The target is a PIN domain-containing protein from Porphyromonas.

Target sequence: MSQTQLVVVSDTNIFIDLIDLDLYKDFLQLGYQVHTNIFVLHELRDKQQRAYLDNIGGLIVEQFDTPGFMPQVYQFFDERQRKGLSFTDCTVLYQGITLSATVLTGDKKMMRSAKEMDIDVRGILYIFDQLVEQGILSHSTACQKLQQLFSRNTRLPKDEIDKRLTLWSNS

Starting binder: SRENLSPSERRRDNKRIRKEQRKAALEYIEIFKGSKNPEEAVQGKRVRKFLKRLEDPGEDFDDVSRDVSALLLYSERLLAL

Structure prediction before any mutation:
């Protein structure tokens, strides 16, 4: 009957990857309600990346200026700092909980914590899959961008990269 | 990017960041000291705690400096309110 727009909250590295791959505008075409916050944006120290993001827009940016909000976020962080999560990571997870949003991150510690809290969590490869599935990226462009991504981040699972390169090359 | 720095370049960059963050933290601690605003008083205590972490050689500097940066951002915004 009625469709509910997918609500997502993204960490800093997802934005950096999308900007560096020239996929941020394509990402916005997925039609998600995209949240982030002032701490995530503060971590974007590259002036050109930050200006690009500011000029294009498309983000709902939590300011944490509602009375009582930041004390709850600090308490959430205090409970999780020994798990190796940064304060900024915790702000993203907190938004995931309070918004019932899908968390977009590639950080294994964030992924593990999100799963323990029953928060849906996806990485950059999920975003690639959606861009291809919805026809926003051609198979050849997706392969090119994925190879570019892997060349800079060899910690991504090679077998998952190769699976996608094979699938998209044969189609 | 810090990822491309040599070990010696990274050590120098760490010293620079630590010095800048220590200075900012001490300034916020002084501003918030004895403040009548409860949120500022609590924030001052948080800043003092994080400064101890920043100077603790057992802490991973990248992790601590990232958290200190976020703390200092909020301290700045709290004063602007």
């Amino acid at each position: 009957m009625s469709q509910t727009q997918l609500v997502v909250v993204s960490d800093t590295n997802i934005f950096i990857d999308l900007i560096d791959l020239d996929l941020y505008k394509d990402f916005l075409q997925l039609g998600y309600q995209v949240h982030t916050n002032i701490f995530v944006l503060h971590e974007l120290r590259d002036k050109q990346q930050r200006a690009y993001l500011d000029n294009i827009g498309g983000l709902i940016v939590e300011q944490f200026d509602t009375p009582g909000f930041m004390p709850q976020v600090y308490q959430f962080f205090d409970e999780r700092q020994r798990k190796g999560l940064s304060f900024t990571d915790c702000t993203v997870l907190y938004q995931g909980i309070t918004l019932s949003a899908t968390v977009l991150t590639g950080d294994k510690k964030m992924m593990r914590s999100a799963k323990e809290m029953d928060i849906d969590v996806r990485g950059i490869l999920y975003i690639f899959d959606q861009l291809v599935e919805q026809g926003i990226l051609s198979h050849s462009t997706a392969c090119q961008k994925l190879q570019q991504l892997f060349s800079r981040n060899t910690r991504l699972p090679k077998d998952e990269i190769d699976k996608r390169l094979t699938l998209w090359s044969n189609s | 990017s810090r990822e491309n720095l040599s070990p010696s370049e990274r050590r120098r960059d760490n010293k620079r960041i630590r010095k800048e963050q220590r200075k900012a933290a001490l300034e916020y601690i002084e501003i918030f000291k004895g403040s009548k605003n409860p949120e500022e008083a609590v924030q001052g205590k948080r800043v003092r705690k994080f400064l101890k972490r920043l100077e603790d050689p057992g802490e991973d500097f990248d992790d601590v400096s990232r958290d200190v940066s976020a703390l200092l951002l909020y301290s700045e915004r709290l004063l602007a309110l």

All structures and outcomes here are computed predictions, not measurements, so real binding may differ.

## Asp63→Leu

True or false: does the binder mutation Asp63→Leu leave binding almost unchanged? False; predicted binding improves greatly. Asp63, on the binder's third helix, has no steady partner, whereas leucine rests against the target's Ser86. A moderately sized nonpolar side chain probably suits this spot better than a charge, which is costly to shield from water. This variant becomes the best design so far.

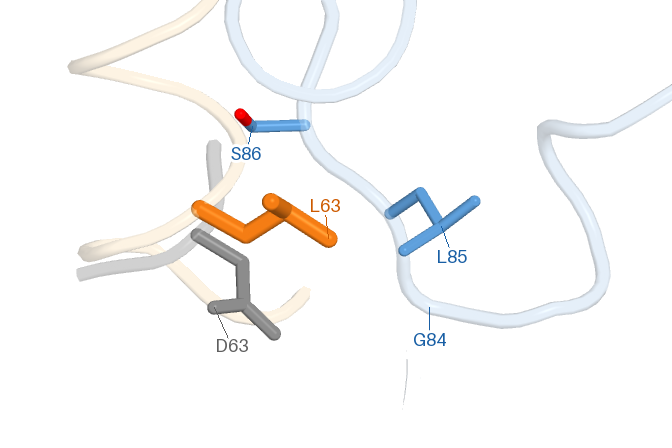
Asp63→Leu beside the target's Gly84, Leu85 and Ser86, with the old side chain gray, the new one orange and target residues blue. In every panel, a dashed line is a polar contact in that particular model; only those that persist from model to model count as bonds in the text.

## Arg53→Lys/Leu63→Phe

Is Arg53→Lys/Leu63→Phe better than, worse than or tied with the best design so far? Much worse, the prediction says. Phenylalanine spreads beyond the target's Ser86 onto Gly84 and Leu85, while lysine keeps arginine's faint contact with the target's Gln81 but not Phe77. The ring may be too bulky for this loop, though either mutation could be responsible.

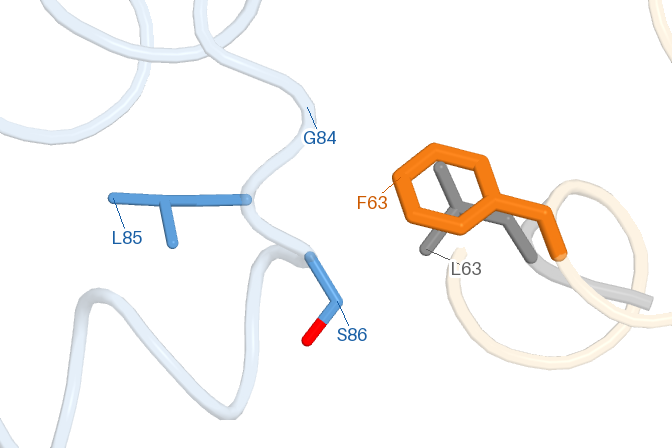
Leu63→Phe beside the target's Gly84, Leu85 and Ser86.

## Val47→Thr

Would a colleague be right that Val47→Thr weakens binding? No, predicted binding is comparable. Neither side chain at this position on the binder's second helix makes steady contact with the target, which may explain the indifference. Valine stays.

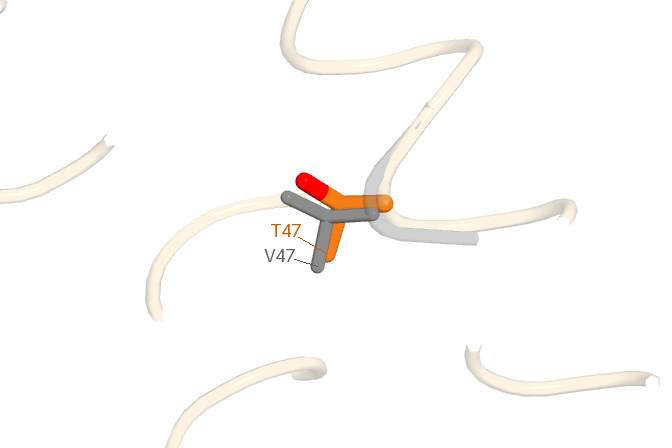
Val47→Thr, with no target residue close enough to draw.

## Gln43→Trp

Is it true that Gln43→Trp makes little difference? No, predicted binding deteriorates. The binder's Gln43, on the second helix, hydrogen-bonds to the target's Tyr74. Tryptophan instead lies against that tyrosine and the target's Met70, and two hydrogen bonds to the target's backbone disappear elsewhere. The added packing apparently fails to repay the lost polar contacts.

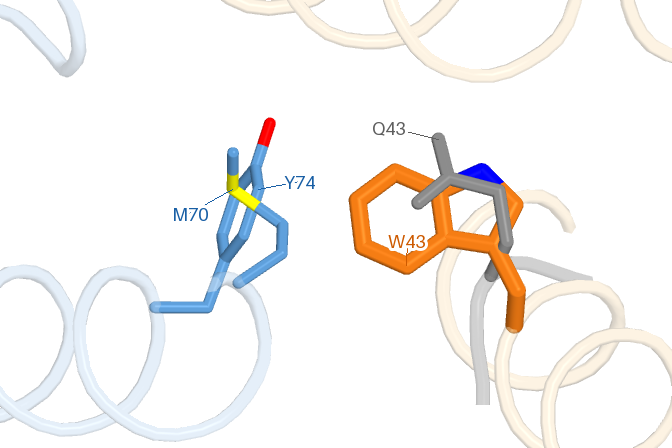
Gln43→Trp with the target's Met70 and Tyr74.

## Ser69→Val/Tyr74→Asn

Better, worse or a tie for Ser69→Val/Tyr74→Asn, both on the binder's third helix? Far worse, as modelled. Valine cannot make serine's hydrogen bond to the target's His42. Asparagine still touches the target's Phe39 and Met70, but loses both the packing and the backbone hydrogen bond that tyrosine makes with Phe64. Either loss could matter.

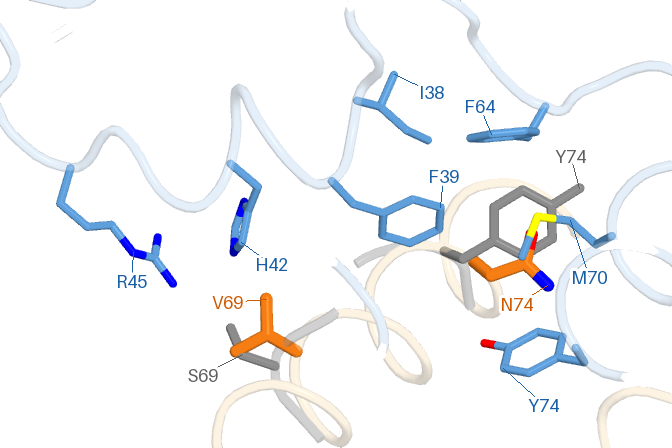
Ser69→Val/Tyr74→Asn among target residues including Phe39, His42, Phe64 and Met70.

## Ser69→Leu

A colleague expects Ser69→Leu to bind more poorly than the best design so far; is that so? Yes, according to the prediction. Leucine lies against the target's His42 and Glu43 but gives up the hydrogen bond to His42, and several contacts from the binder's second helix vanish too. A small hydroxyl group seems more useful here than nonpolar bulk.

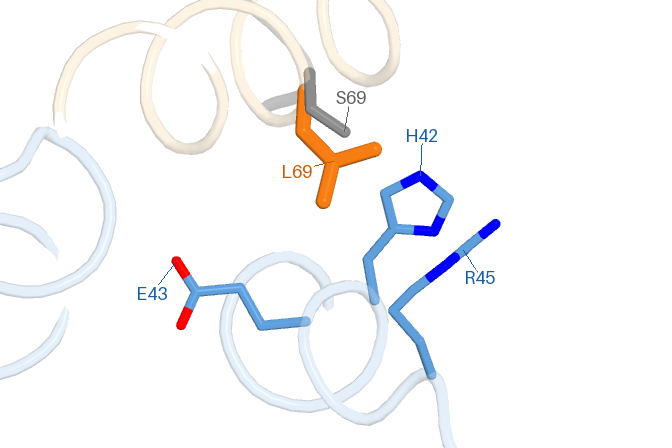
Ser69→Leu near the target's His42, Glu43 and Arg45.

## Arg53→Ala

True or false: is binding much the same after Arg53→Ala? False; it is predicted to weaken. Arginine, on the binder's second helix, only grazes the target's Phe77 and Gln81, and alanine has no steady contact. So small a change in contacts does not really explain the drop.

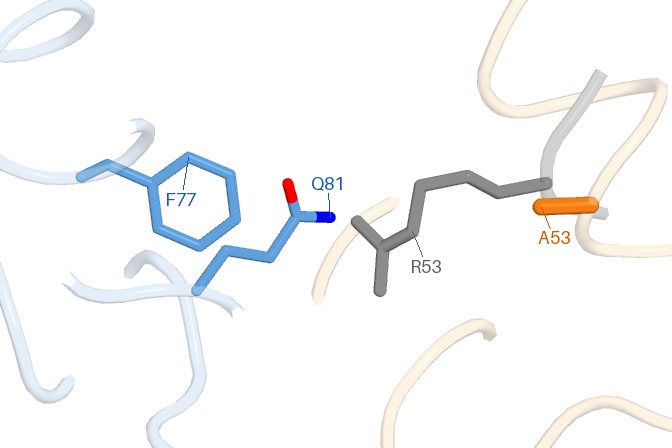
Arg53→Ala near the target's Phe77 and Gln81.

## Leu63→Gln/Leu73→Trp

Which tag fits Leu63→Gln/Leu73→Trp: better, worse or tie? Worse, by a wide predicted margin. Glutamine still meets the target's Ser86, but is polar. Tryptophan, on the binder's third helix, keeps leucine's contacts with the target's Ile38 and Phe39 while losing His42. The binder's Ser69 and Tyr74 also lose their hydrogen bonds, so the large ring may unsettle the helix, although the two effects cannot be separated.

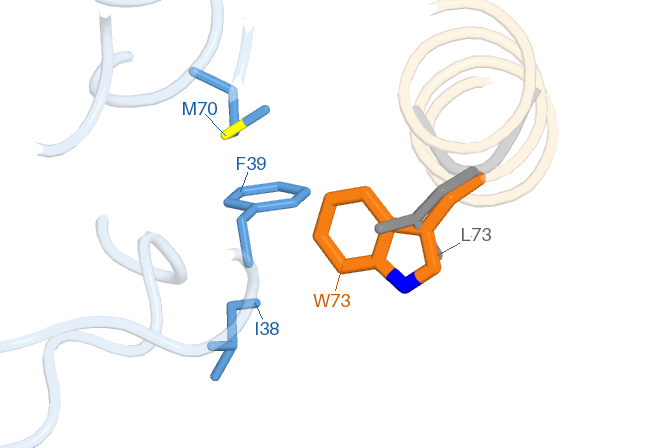
Leu73→Trp with the target's Ile38, Phe39 and Met70, the old binder laid onto the new pose.

## Glu39→Asp/Phe50→Val

Does Glu39→Asp/Phe50→Val bind more poorly, as a colleague might think? No, it is predicted to bind more strongly. Both mutations lie on the binder's second helix. Aspartate keeps glutamate's hydrogen bond to the backbone of the target's Gly68 and adds contact with Pro67, while valine gives up phenylalanine's contact with the target's Phe77. The shorter acid may fit its site more snugly, but this pair alone cannot assign the credit. Both mutations carry forward into the best design so far.

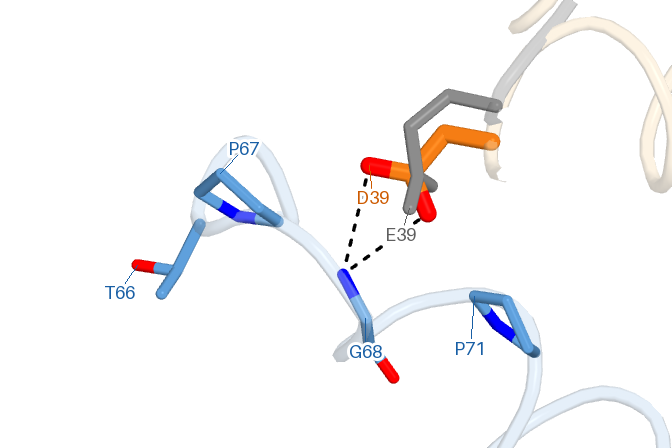
Glu39→Asp beside the target's Thr66, Pro67, Gly68 and Pro71.

## Arg46→Leu/Ser69→Asn

Is it true that Arg46→Leu/Ser69→Asn hardly affects binding? No, predicted binding deteriorates sharply. Leucine, on the binder's second helix, still touches the target's Tyr74 but cannot replace arginine's salt bridge to Asp78. Asparagine loses serine's hydrogen bond to the target's His42 and merely brushes Arg45. The binder's Gln43 loses its hydrogen bond as well, so the combined polar losses are a plausible cause.

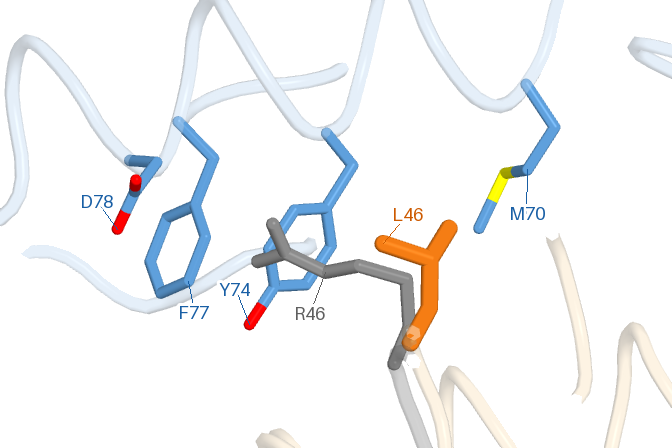
Arg46→Leu with the target's Met70, Tyr74, Phe77 and Asp78.

## Gln43→Val/Arg46→Tyr

Does Gln43→Val/Arg46→Tyr win, lose or tie against the best design so far? The prediction is a tie. Valine trades glutamine's hydrogen bond to the target's Tyr74 for contact with Met70. The new tyrosine gives up the salt bridge but touches the target's Met70, Tyr74, Gln81 and Phe87, hydrogen-bonding to Gln81. Gains and losses seem to cancel, and neither mutation is kept.

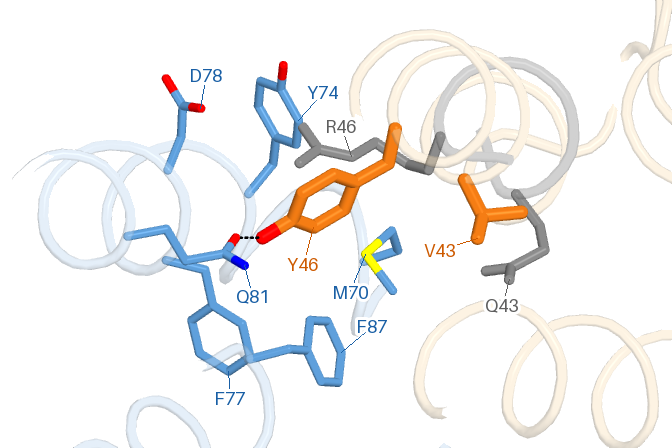
Gln43→Val/Arg46→Tyr among target residues including Met70, Tyr74, Asp78, Gln81 and Phe87.

## Leu63→Arg/Asp67→Ser

Should we agree with a colleague who says Leu63→Arg/Asp67→Ser weakens binding? Yes, the computed drop is large. Arginine stretches along the target's Gly84, Leu85 and Ser86, bringing its positive charge near Lys109, where repulsion is likely. Serine, one turn along the binder's helix, keeps aspartate's hydrogen bond to the backbone of the target's Phe87 but no longer packs against that residue. Both may contribute.

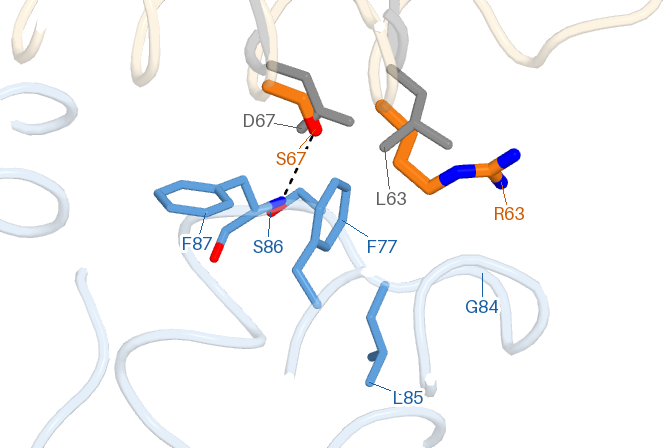
Leu63→Arg/Asp67→Ser with the target's Phe77 and Gly84 through Phe87.

## Asp39→Glu/Leu63→Phe

True or false: is Asp39→Glu/Leu63→Phe nearly neutral? False; modelled binding falls steeply. Glutamate leaves the target's Pro67 and Gly68 for Pro71, and the binder's Arg46 loses its salt bridge. Phenylalanine again covers the target's Gly84 through Ser86, a reminder that touching more residues need not mean fitting better.

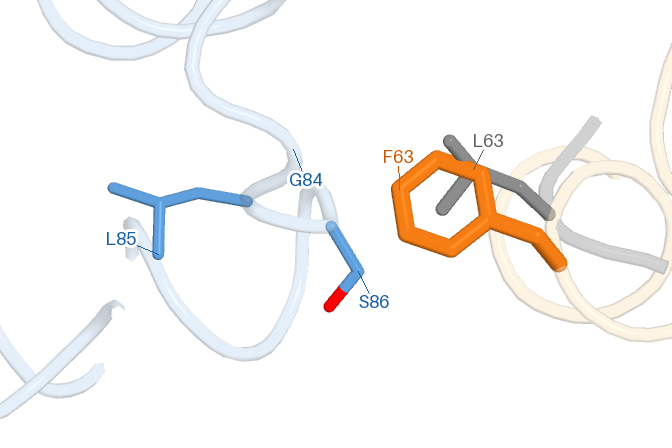
Leu63→Phe against the target's Gly84, Leu85 and Ser86.

## Arg46→Tyr/Leu73→Asn

How would you tag Arg46→Tyr/Leu73→Asn: better, worse or tie? A tie in predicted binding, so neither mutation is adopted. Tyrosine keeps contact with the target's Tyr74 and replaces the salt bridge to Asp78 with a hydrogen bond. Asparagine retains leucine's contact with the target's His42 but loses Phe39. Like arginine, tyrosine offers a packing surface with a polar tip, which may let it stand in.

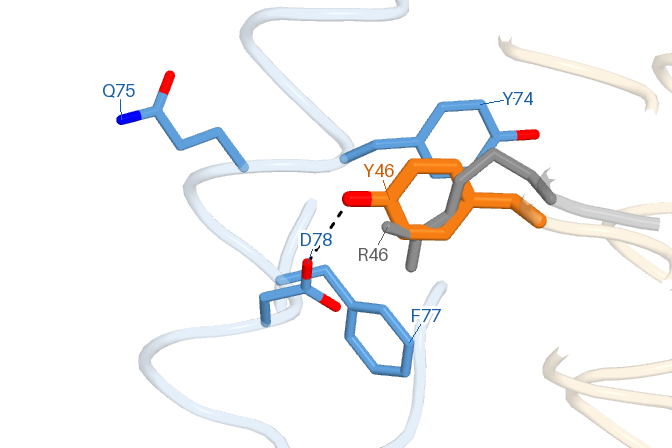
Arg46→Tyr with the target's Tyr74, Gln75, Phe77 and Asp78.

## Lys23→Ala/Gln43→Leu

Is a colleague right to think Lys23→Ala/Gln43→Leu binds more poorly? Yes, it is predicted to be far weaker. Position 23, on the binder's first helix, has no steady target contact before or after. Leucine loses glutamine's hold on the target's Tyr74, and the binder's Asp39 and Val42 lose their contacts too. That points toward position 43, without ruling out an effect from the missing lysine.

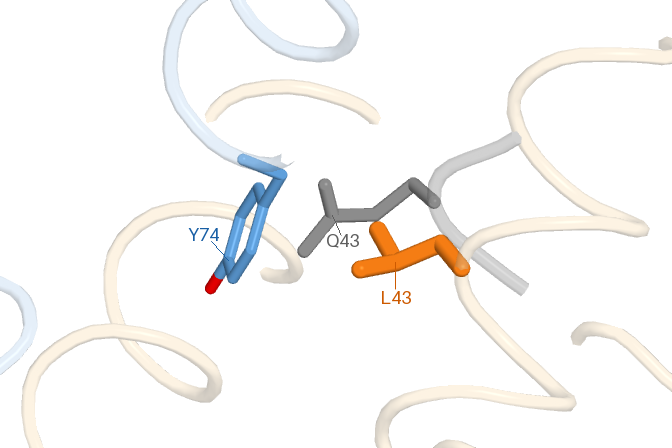
Gln43→Leu beside the target's Tyr74.

## Asp39→Glu

Is it true that Asp39→Glu alone changes very little? No, predicted binding deteriorates. Longer by one methylene group, glutamate loses the target's Pro67 and the Gly68 backbone hydrogen bond, only skimming Met70 and Pro71. The salt bridge from the binder's Arg46 also breaks. This isolates a benefit of aspartate, and suggests that phenylalanine adds harm of its own in the steeper fall of Asp39→Glu/Leu63→Phe.

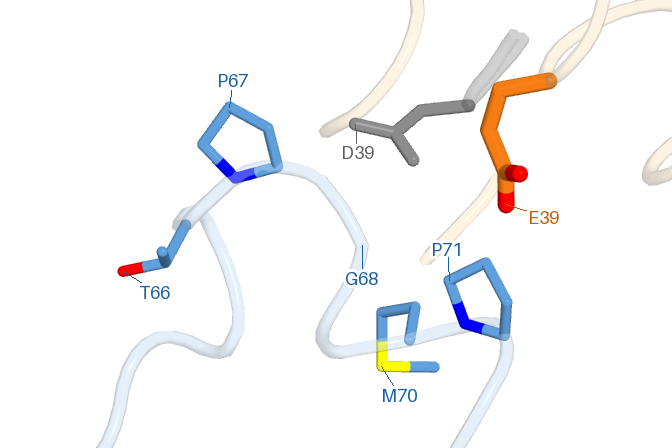
Asp39→Glu near target residues including Pro67, Gly68, Met70 and Pro71.

## Arg53→Gln/Tyr74→Val

Does the binder come out better, worse or level with Arg53→Gln/Tyr74→Val? Worse, as computed. Glutamine grazes only the target's Gln81, where arginine also grazes Phe77. Valine keeps contact with the target's Phe39 and Met70, but loses tyrosine's packing and hydrogen bond at Phe64. Its shorter reach may be the problem, although replacing the binder's Arg53 could also carry a cost.

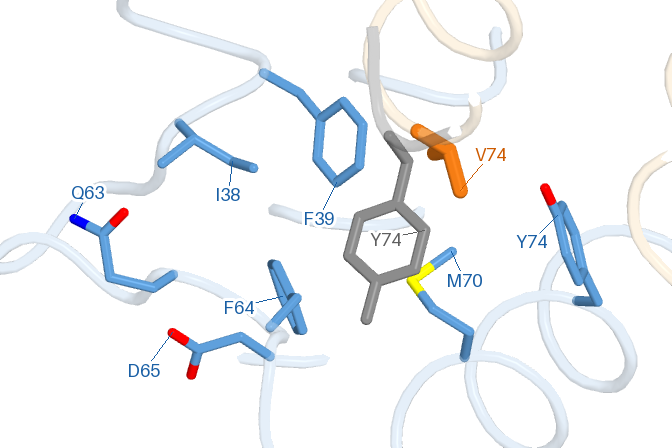
The binder's Tyr74→Val among target residues including Phe39, Phe64 and Met70.

## What this target wants

The best design overall carries Glu39→Asp/Phe50→Val/Asp63→Leu and is predicted to bind far better than the starting binder, with a confidently modelled interface.

Final binder: SRENLSPSERRRDNKRIRKEQRKAALEYIEIFKGSKNPDEAVQGKRVRKVLKRLEDPGEDFDLVSRDVSALLLYSERLLAL

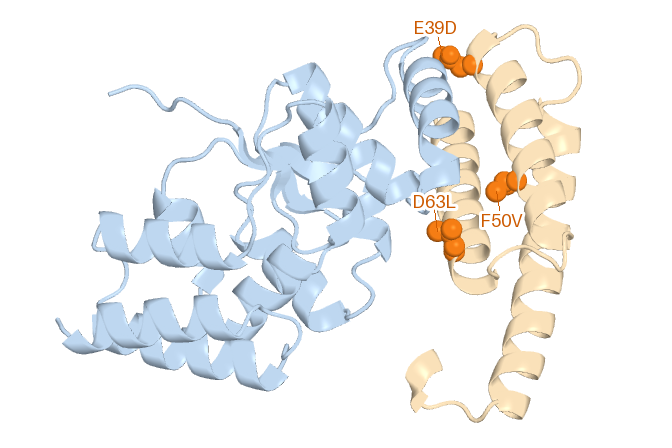
The final complex, with the target pale blue, the binder pale orange and the binder's Asp39, Val50 and Leu63 as orange spheres.

The binder's second and third helices carry the interface. On the second, the predictions favor a short acid, Asp39, against the target's Gly68 backbone, and Gln43 hydrogen-bonding to the target's Tyr74. Binder position 46 appears to suit a large side chain with a polar tip, either arginine or, judging from paired mutations, tyrosine. The binder's Arg53 is worth keeping despite its faint contacts.

On the third helix, they favor Leu63 against the target's Ser86, a small Ser69 bonding to the target's His42, and Tyr74 reaching the target's Phe64. The binder's Ala70, Leu71 and Leu73 supply nonpolar packing around the target's Phe39 and Phe87.

The predictions argue against glutamate at binder position 39, tryptophan at 43, leucine at 69, and aspartate or phenylalanine at 63. Less directly, paired mutations warn against leucine at 43 or 46, glutamine or arginine at 63, tryptophan at 73 and short side chains at 74.